# Designing a minibinder for a Morganellaceae alkaline proteinase inhibitor

How can a small helical protein grip a surface that mixes exposed aromatic and aliphatic side chains with charged groups and backbone that need polar partners? That is the problem posed by the strands and loops of this alkaline proteinase inhibitor from Morganellaceae.

Target: MASSLRLPPAGELKGLWQLSDGNKQCRIELTDTRLAEGTVWAAKGDACVTELIGQSVAGWYPSPDGITLTDSDGNSVAFFSHGSEQWIAYFVDGRELTLTLNG

Starting binder, 90 residues: NSGSLSEEDIKTIARWILDQIKFKREAKRELKKKLRRALRQRRRKFYRRLKEYLKDEEVYKRLMEEAEKIGEKDKELLKDFKDLVKEVKQ

The two are predicted to dock like this:
Amino acid sequence: MASSLRLPPAGELKGLWQLSDGNKQCRIELTDTRLAEGTVWAAKGDACVTELIGQSVAGWYPSPDGITLTDSDGNSVAFFSHGSEQWIAYFVDGRELTLTLNG
Amino acid sequence: NSGSLSEEDIKTIARWILDQIKFKREAKRELKKKLRRALRQRRRKFYRRLKEYLKDEEVYKRLMEEAEKIGEKDKELLKDFKDLVKEVKQ
């Protein structure tokens, strides 16, 4: 199964997503509104998202085979790799989070 | 040619490469066995995808040019970026 080299436009991945650690679920909105000039789009999440991620999330960008969440400066805070059924991020402290589109 | 990759796509791919390098720097030796396997899979997928991009010489050139702009403030990061891209291109 060959992957497309072109990155998906933000509009294909925008929407309301569910972020989970298996016990707690948070909602995060991936928008197609620019966070700032450049390659990062605005993401909206509340304190629930901040608690699960461990820091504030303000942006995102579509990455090859994944979704990257960022802080307000565009620095990566999590990379969710797209597998066959779900998007999974691993953290250096051992946490495992999933991201699921709630259309 | 580079096909349909836009300038925005090239900048995004460069950011993705930088973020993967930064993550590797943060990963420590004391990781659990499960996490090591997952990170190996993540690294393998990253390398495979990057190699697909680098089959196009123009994409390689544009990524190296973008790296210079991004790496002006961090000489060691720029070196790691260039080394990685050259290694994967082989």
């Amino acid at each position: 199964m060959a992957s497309s080299l072109r990155l998906p436009p933000a509009g294909e991945l925008k929407g309301l997503w569910q972020l989970s650690d298996g016990n707690k679920q948070c909602r995060i909105e991936l928008t197609d509104t620019r966070l700032a000039e450049g390659t990062v789009w605005a993401a909206k999440g509340d304190a629930c998202v901040t608690e699960l991620i461990g820091q504030s999330v303000a942006g995102w960008y579509p990455s090859p085979d994944g979704i990257t969440l960022t802080d307000s400066d565009g620095n990566s805070v999590a990379f969710f790799s797209h597998g066959s059924e779900q998007w999974i991020a691993y953290f250096v402290d051992g946490r495992e989070l999933t991201l699921t589109l709630n259309g | 040619n580079s096909g349909s990759l836009s300038e925005e796509d090239i900048k995004t791919i460069a950011r993705w490469i930088l973020d993967q390098i930064k993550f590797k720097r943060e990963a420590k030796r004391e990781l659990k066995k499960k996490l090591r396997r997952a990170l190996r899979q993540r690294r393998r997928k990253f390398y495979r995808r990057l190699k697909e991009y680098l089959k196009d010489e123009e994409v390689y050139k544009r990524l190296m040019e973008e790296a210079e702009k991004i790496g002006e403030k961090d000489k060691e990061l720029l070196k790691d970026f260039k080394d990685l891209v050259k290694e994967v291109k082989q």

All structures and binding effects here are computed, not measured in a laboratory. Each round modifies the baseline, the best design so far. Substitutions are always in the binder, and the residues they touch are the target's.

## Round 1: Ala38Gly and Ala67Val

Ala38 rests on target Tyr90, while Ala67 has no steady contact. After these substitutions, is binding expected to be more or less avid?

Prediction: More avid, it seems, and both enter the baseline. Gly38 only grazes Tyr90 and Val67 stays clear, but binder Leu39 now meets Tyr90 and binder Ile13 meets target Leu7. Repacking may explain the gain.

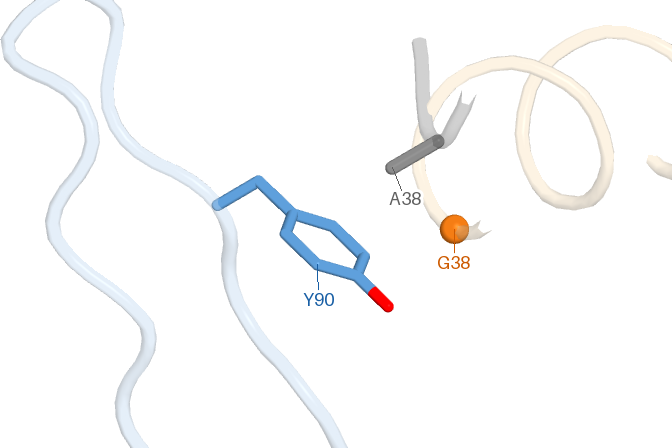
Ala38Gly beside target Tyr90, with the old side chain gray, the new one orange and target residues blue. In every panel, a dashed line is a polar contact in that particular model; the discussion ignores those that don't recur across predictions.

## Round 2: Arg15Leu and Arg42Gln

Arg15 hydrogen-bonds to target Thr39 and lies against Tyr61; Arg42 contacts Phe79. True or false: this pair would favor binding in the model.

Prediction: False; binding is about the same. Leu15 keeps Tyr61 without the hydrogen bond, and Gln42 skims Phe79 and Tyr90. New contacts from binder Trp16 and Phe23 may offset the losses.

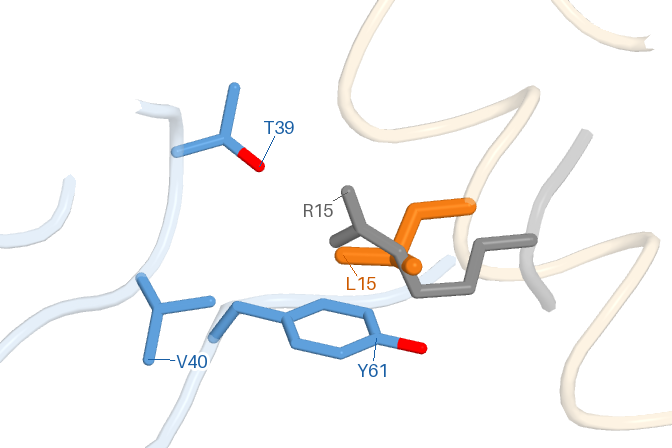
Arg15Leu with target Thr39, Val40 and Tyr61.

## Round 3: Phe23Leu and Tyr53Phe

Phe23 sits against target Tyr90, Phe91 and Val92. Tyr53 touches Leu5 and Pro64 and hydrogen-bonds to the Leu5 backbone. Say we engineer both changes: computed gain, loss or no real change?

Prediction: Loss. No reliable bound arrangement emerges, so the missing ring and missing hydroxyl are only suspects.

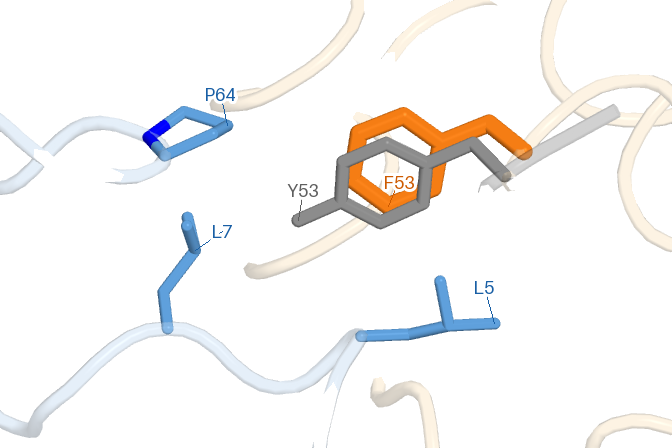
Tyr53Phe with target Leu5, Leu7 and Pro64.

## Round 4: Ser4Asn and Arg42Phe

Binder Ser4 brushes target Ala2 and Arg6, and Arg42 leans on Phe79. Do these substitutions compromise predicted recognition?

Prediction: Yes. Asn4 reaches Arg6, but Phe42 finds no steady partner and binder Leu39 leaves Tyr90. A rigid ring may fit poorly at 42, though Asn4 could also be responsible.

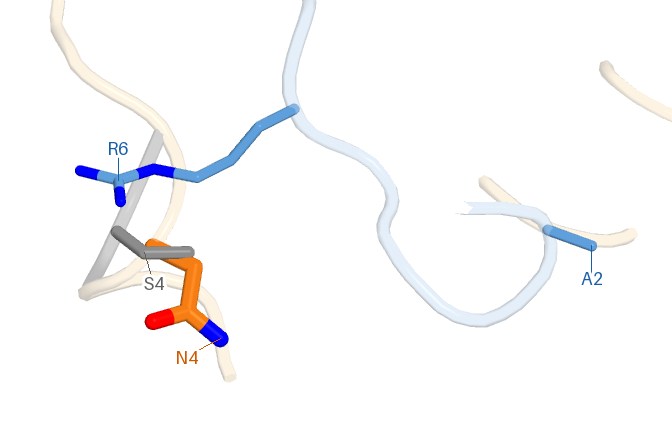
Ser4Asn with target Ala2 and Arg6.

## Round 5: Arg15Gln and Arg36Gln

Arg15 engages target Thr39 and Tyr61, and Arg36 forms a salt bridge with Glu96. Before these go on an order sheet, are they expected to hurt binding?

Prediction: No, they are essentially neutral. Gln15 hardly reaches Tyr61 and Gln36 has no lasting contact. These polar links may be worth little because water competes for them.

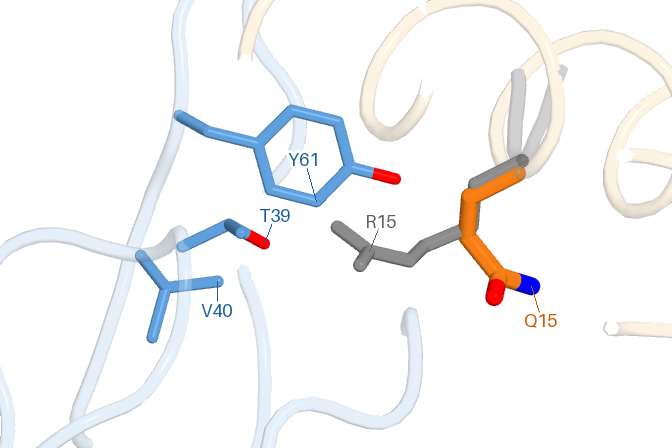
Arg15Gln with target Thr39, Val40 and Tyr61.

## Round 6: Leu31His and Arg42Gln

Leu31 has no steady contact in the baseline, and Arg42 touches target Phe79. Does the modelled binder now bind more or less avidly?

Prediction: Far more avidly, it seems; both are carried forward. His31 stays off the target and Gln42 keeps Phe79. Binder Trp16 gains Tyr61, while Arg15 adds Val40 and the Gly74 backbone. The first helix may sit better, but these contacts cannot apportion credit.

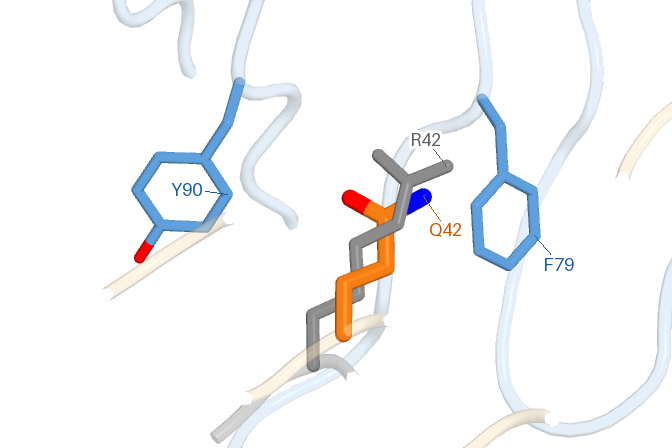
Arg42Gln with target Phe79 and Tyr90.

## Round 7: Gln42Met

Gln42 lies against target Phe79. True or false: relative to the baseline, methionine would favor computed binding.

Prediction: False; it disfavors binding. Met42 touches Ser81 and Tyr90 as well as Phe79, so broader contact is not enough. A polar amide may suit the neighborhood of Ser81 better.

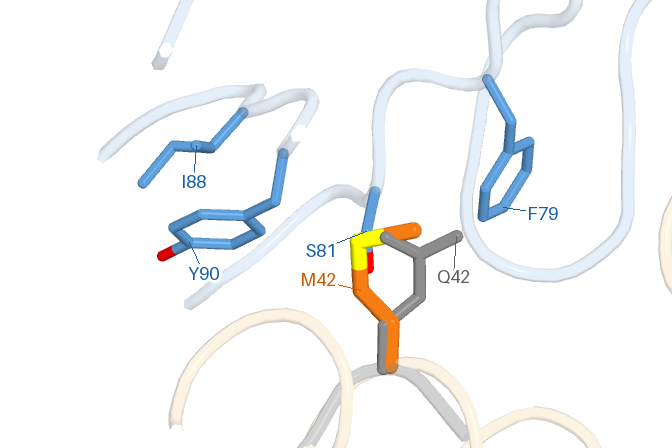
Gln42Met with target Phe79, Ser81, Ile88 and Tyr90.

## Round 8: Glu30Leu and Arg36Gln

Glu30 contacts target Val92, while Arg36 now lacks a steady partner. Say we make both substitutions: predicted gain, loss or neither?

Prediction: No real change. Leu30 retains Val92, and Gln36 hydrogen-bonds to the Gly94 backbone. This edge of the site seems tolerant.

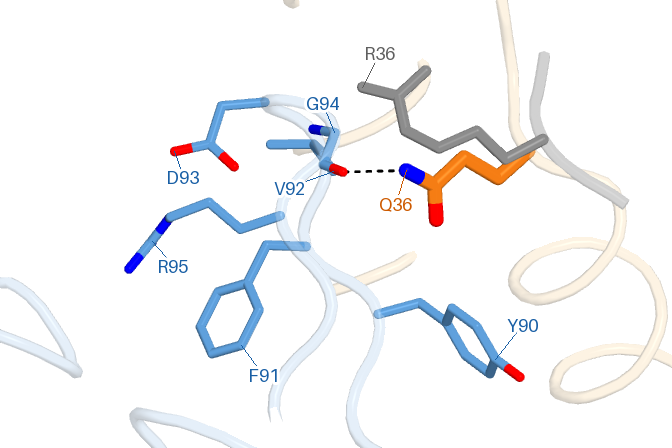
Arg36Gln beside the target stretch from Tyr90 to Arg95.

## Round 9: Asp9Leu and Glu30Asp

Asp9 rests on target Leu7, and Glu30 on Val92. Does this pair compromise modelled recognition?

Prediction: Yes, recognition suffers. Leu9 spreads across target Leu5, Arg6 and Leu7, while the shorter Asp30 scarcely reaches Val92. Binder Arg49 loses its hydrogen bond to the target Ser4 backbone, so the extra packing may displace useful contacts.

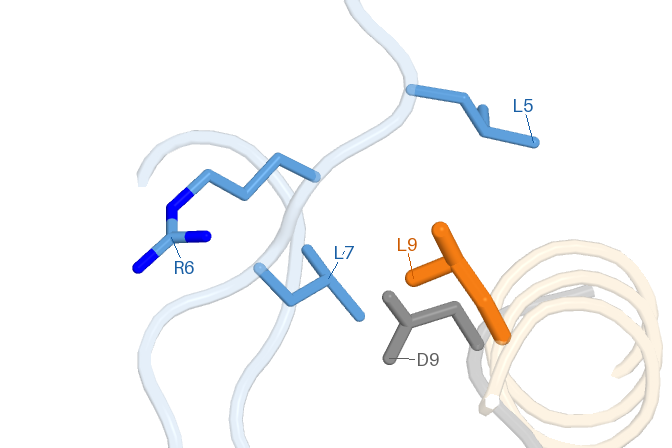
Asp9Leu with target Leu5, Arg6 and Leu7.

## Round 10: Ile13Met and Trp16Tyr

Ile13 touches target Leu7, and Trp16 spans Tyr61, Ser63, Pro64 and Phe79. Would ordering this variant be expected to cost binding?

Prediction: Yes, heavily. Met13 keeps Leu7. Tyr16 holds Ser63 and Pro64 and hydrogen-bonds to Asp65, but loses Tyr61 and Phe79. Its smaller ring probably covers the patch poorly, though Met13 may contribute.

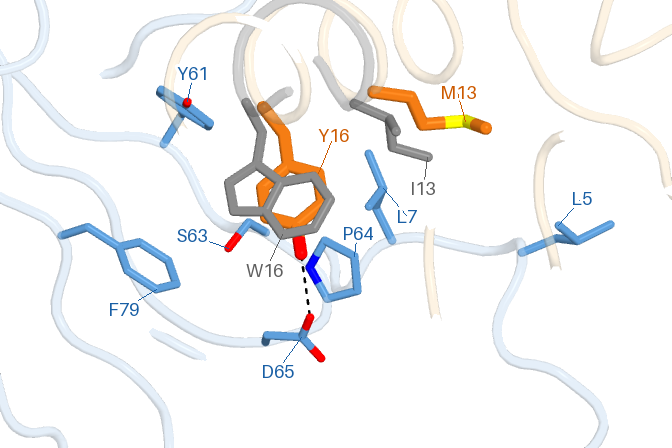
Trp16Tyr and Ile13Met with target Leu7, Tyr61, Ser63, Pro64, Asp65 and Phe79.

## Round 11: Glu30Lys and Gly38Leu

Glu30 meets target Val92, and Gly38 just grazes Tyr90. With these substitutions, is computed binding more or less avid?

Prediction: Apparently neither. Lys30 still meets Val92, suggesting charge matters little there. Leu38 settles against Tyr90, so there seems to be room beyond glycine.

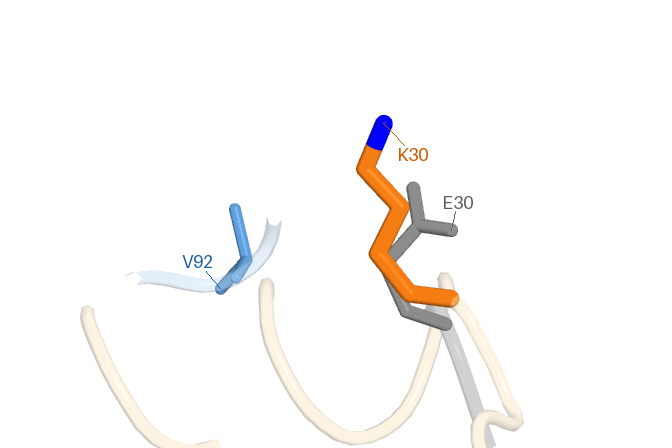
Glu30Lys with target Val92.

## Round 12: Trp16Met

Trp16 covers target Tyr61, Ser63, Pro64 and Phe79. True or false: methionine here would favor predicted binding.

Prediction: False; it strongly disfavors binding. Met16 keeps Tyr61 and Ser63 but gives up Pro64 and Phe79. This lone substitution suggests that the broad, flat indole matters more than hydrophobicity alone.

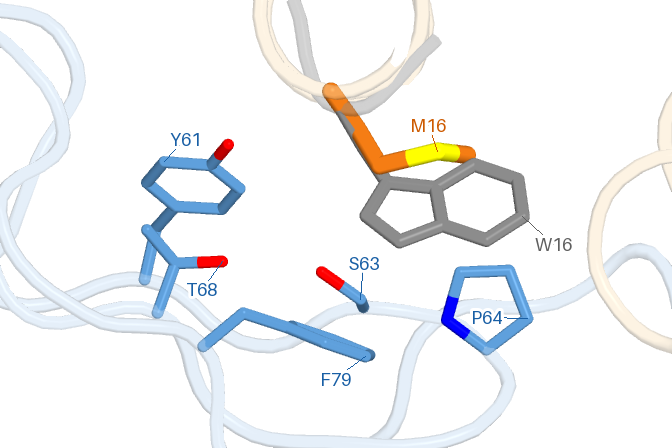
Trp16Met with target Tyr61, Ser63, Pro64, Thr68 and Phe79.

## Round 13: Glu26Gln and Glu52Pro

Glu26 brushes target Val92, and Glu52 brushes target Ser4 and Leu5. Suppose we build both in: modelled gain, loss or no change?

Prediction: Loss. Those light contacts persist, but binder Arg49 trades its Asp65 salt bridge for contact with Pro64. Proline cannot donate a backbone hydrogen bond and may distort the second helix.

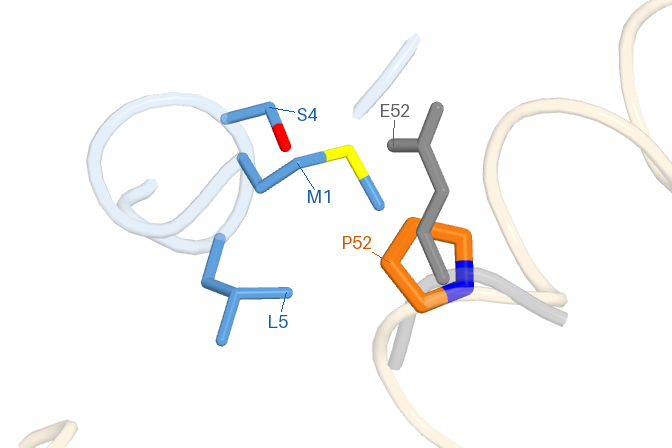
Glu52Pro with target Met1, Ser4 and Leu5.

## Round 14: Arg15Leu and Gln42Arg

Arg15 hydrogen-bonds to target Thr39 and the Gly74 backbone and touches Val40 and Tyr61. Gln42 contacts Phe79. Is predicted recognition compromised?

Prediction: No, it is about unchanged. Leu15 only skims Thr39 and Tyr61, Arg42 keeps Phe79, and binder Trp16 and Asp19 lose their links to Tyr61. Either those losses are cheap or opposing effects cancel.

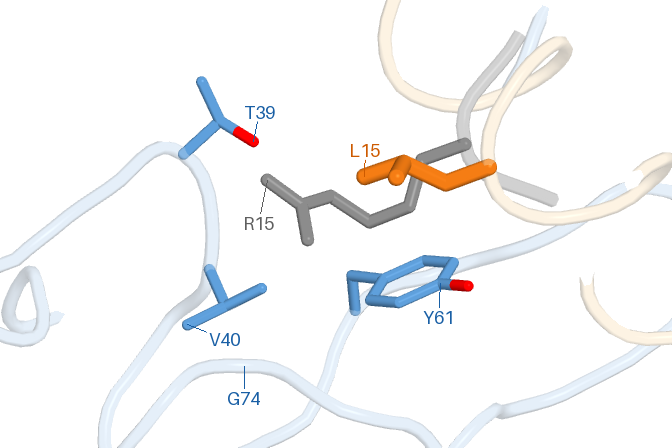
Arg15Leu with target Thr39, Val40, Tyr61 and Gly74.

## Round 15: Arg15Leu

Arg15 again starts out engaging target Thr39, Val40, Tyr61 and Gly74. Before leucine alone goes on order, is it expected to hurt binding?

Prediction: No, it helps, and Leu15 joins the baseline. It lies against Tyr61, perhaps burying nonpolar surface without the cost of immobilizing arginine. Comparison with round 14 favors glutamine over arginine at 42. Round 2, which lacked His31, shows that the benefit depends on context.

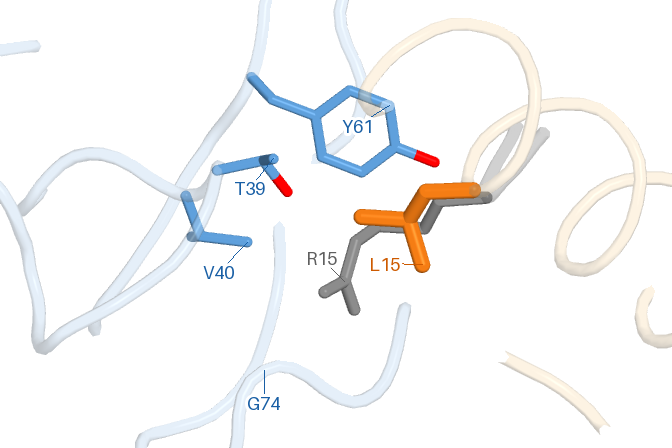
Arg15Leu near target Thr39, Val40, Tyr61 and Gly74.

## Round 16: Glu8Trp and Gly38Trp

Glu8 forms a salt bridge with target Arg34, and binder Gly38 lightly touches Tyr90. Does the model bind more or less avidly with both tryptophans?

Prediction: Far less avidly, it seems. Trp8 contacts target Arg34, Gly38 and Thr39, and Trp38 meets Tyr90. The salt bridge disappears and binder Trp16 loses Tyr61, so lost charge pairing, crowding or both may be responsible.

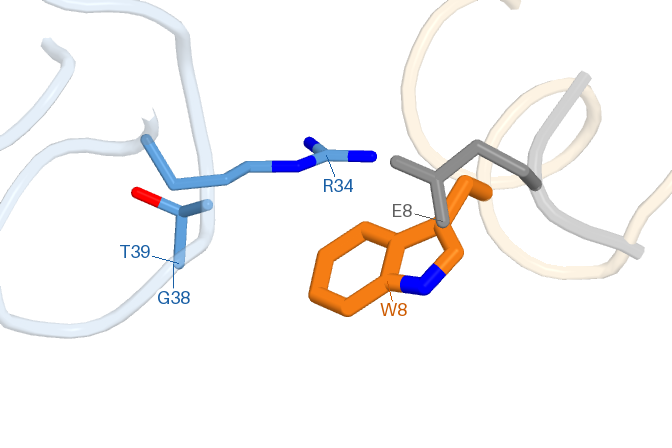
Glu8Trp with target Arg34, Gly38 and Thr39.

## Round 17: Ser4Asp and Arg49Gln

Binder Ser4 grazes target Ala2 and Arg6. Arg49 forms a salt bridge with Asp65 and hydrogen-bonds to the target Ser4 backbone. True or false: this pair would favor computed binding.

Prediction: False; it disfavors binding. Asp4 makes no steady contact. Gln49 touches Pro64 and hydrogen-bonds to Asp65, probably a weaker link than the charge pair, though Asp4 may share the blame.

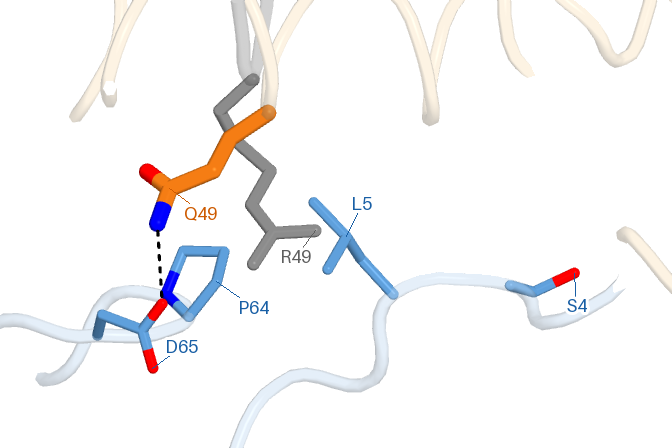
Arg49Gln with target Ser4, Leu5, Pro64 and Asp65.

## Round 18: Arg36Pro and Glu52Gln

Arg36 has no steady partner, and Glu52 skims target Ser4 and Leu5. Say we introduce both: predicted gain, loss or no change?

Prediction: Gain, and both enter the baseline. Pro36 brushes Phe91 and Val92, and Gln52 brushes Leu5. Such light contacts explain little; proline might stiffen the binder's loop.

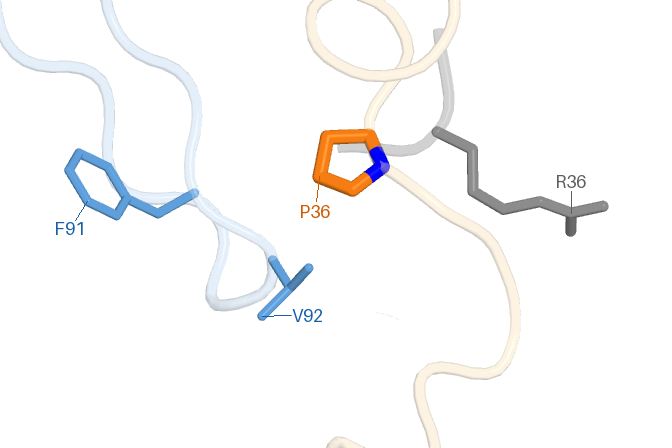
Arg36Pro with target Phe91 and Val92.

## Round 19: Gln20Lys and Leu39Met

Gln20 rests on target Phe79, and Leu39 on Tyr90 and Val92. Do these substitutions compromise modelled recognition?

Prediction: Yes. Lys20 keeps Phe79, while Met39 keeps Tyr90 and exchanges Val92 for Phe91. Binder Trp16 and Asp19 both lose their links to Tyr61, suggesting the first helix sits less well.

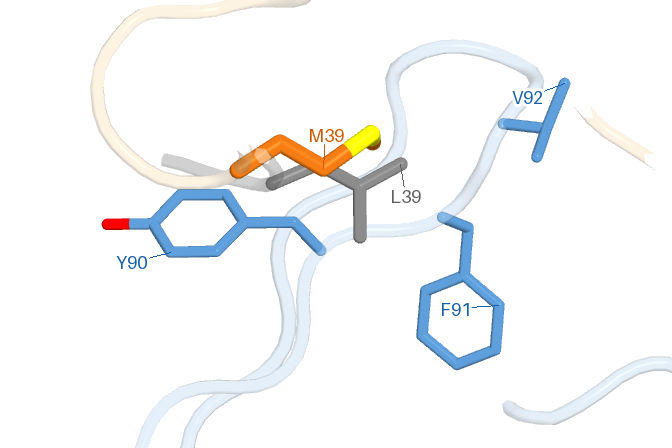
Leu39Met with target Tyr90, Phe91 and Val92.

## What does this target want from a binder?

The best design comes from round 18 and carries Arg15Leu, Leu31His, Arg36Pro, Ala38Gly, Arg42Gln, Glu52Gln and Ala67Val. It has a confidently modelled interface and is predicted to bind far better than the start.

Final binder: NSGSLSEEDIKTIALWILDQIKFKREAKREHKKKLPRGLRQQRRKFYRRLKQYLKDEEVYKRLMEEVEKIGEKDKELLKDFKDLVKEVKQ

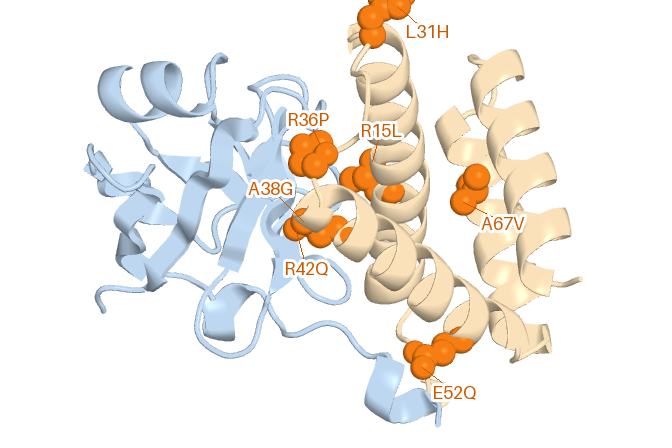
The final complex, with the target pale blue, the binder pale orange and side chains that differ from the start as orange spheres.

The predictions most clearly favor a broad aromatic at binder position 16, where tryptophan covers target Tyr61, Ser63 and Pro64. Beside it, they favor nonpolar Leu15 against Tyr61. At 42 they prefer neutral, polar glutamine, which in the final model touches target Ser81 and Tyr90 and hydrogen-bonds to the Ile88 backbone.

Evidence from paired substitutions is less certain. It supports keeping the binder's Phe23 on the target strand around Val77 to Phe79, Leu39 on Tyr90, and Tyr53 bonded to the target Leu5 backbone. It also supports opposite charges: binder Glu8 for target Arg34, and binder Arg49 for target Asp65. Binder position 30 appears to accept varied long side chains.

The predictions argue against shrinking Trp16, putting methionine at 42, placing proline within the second helix, and adding bulk merely to touch more of the target.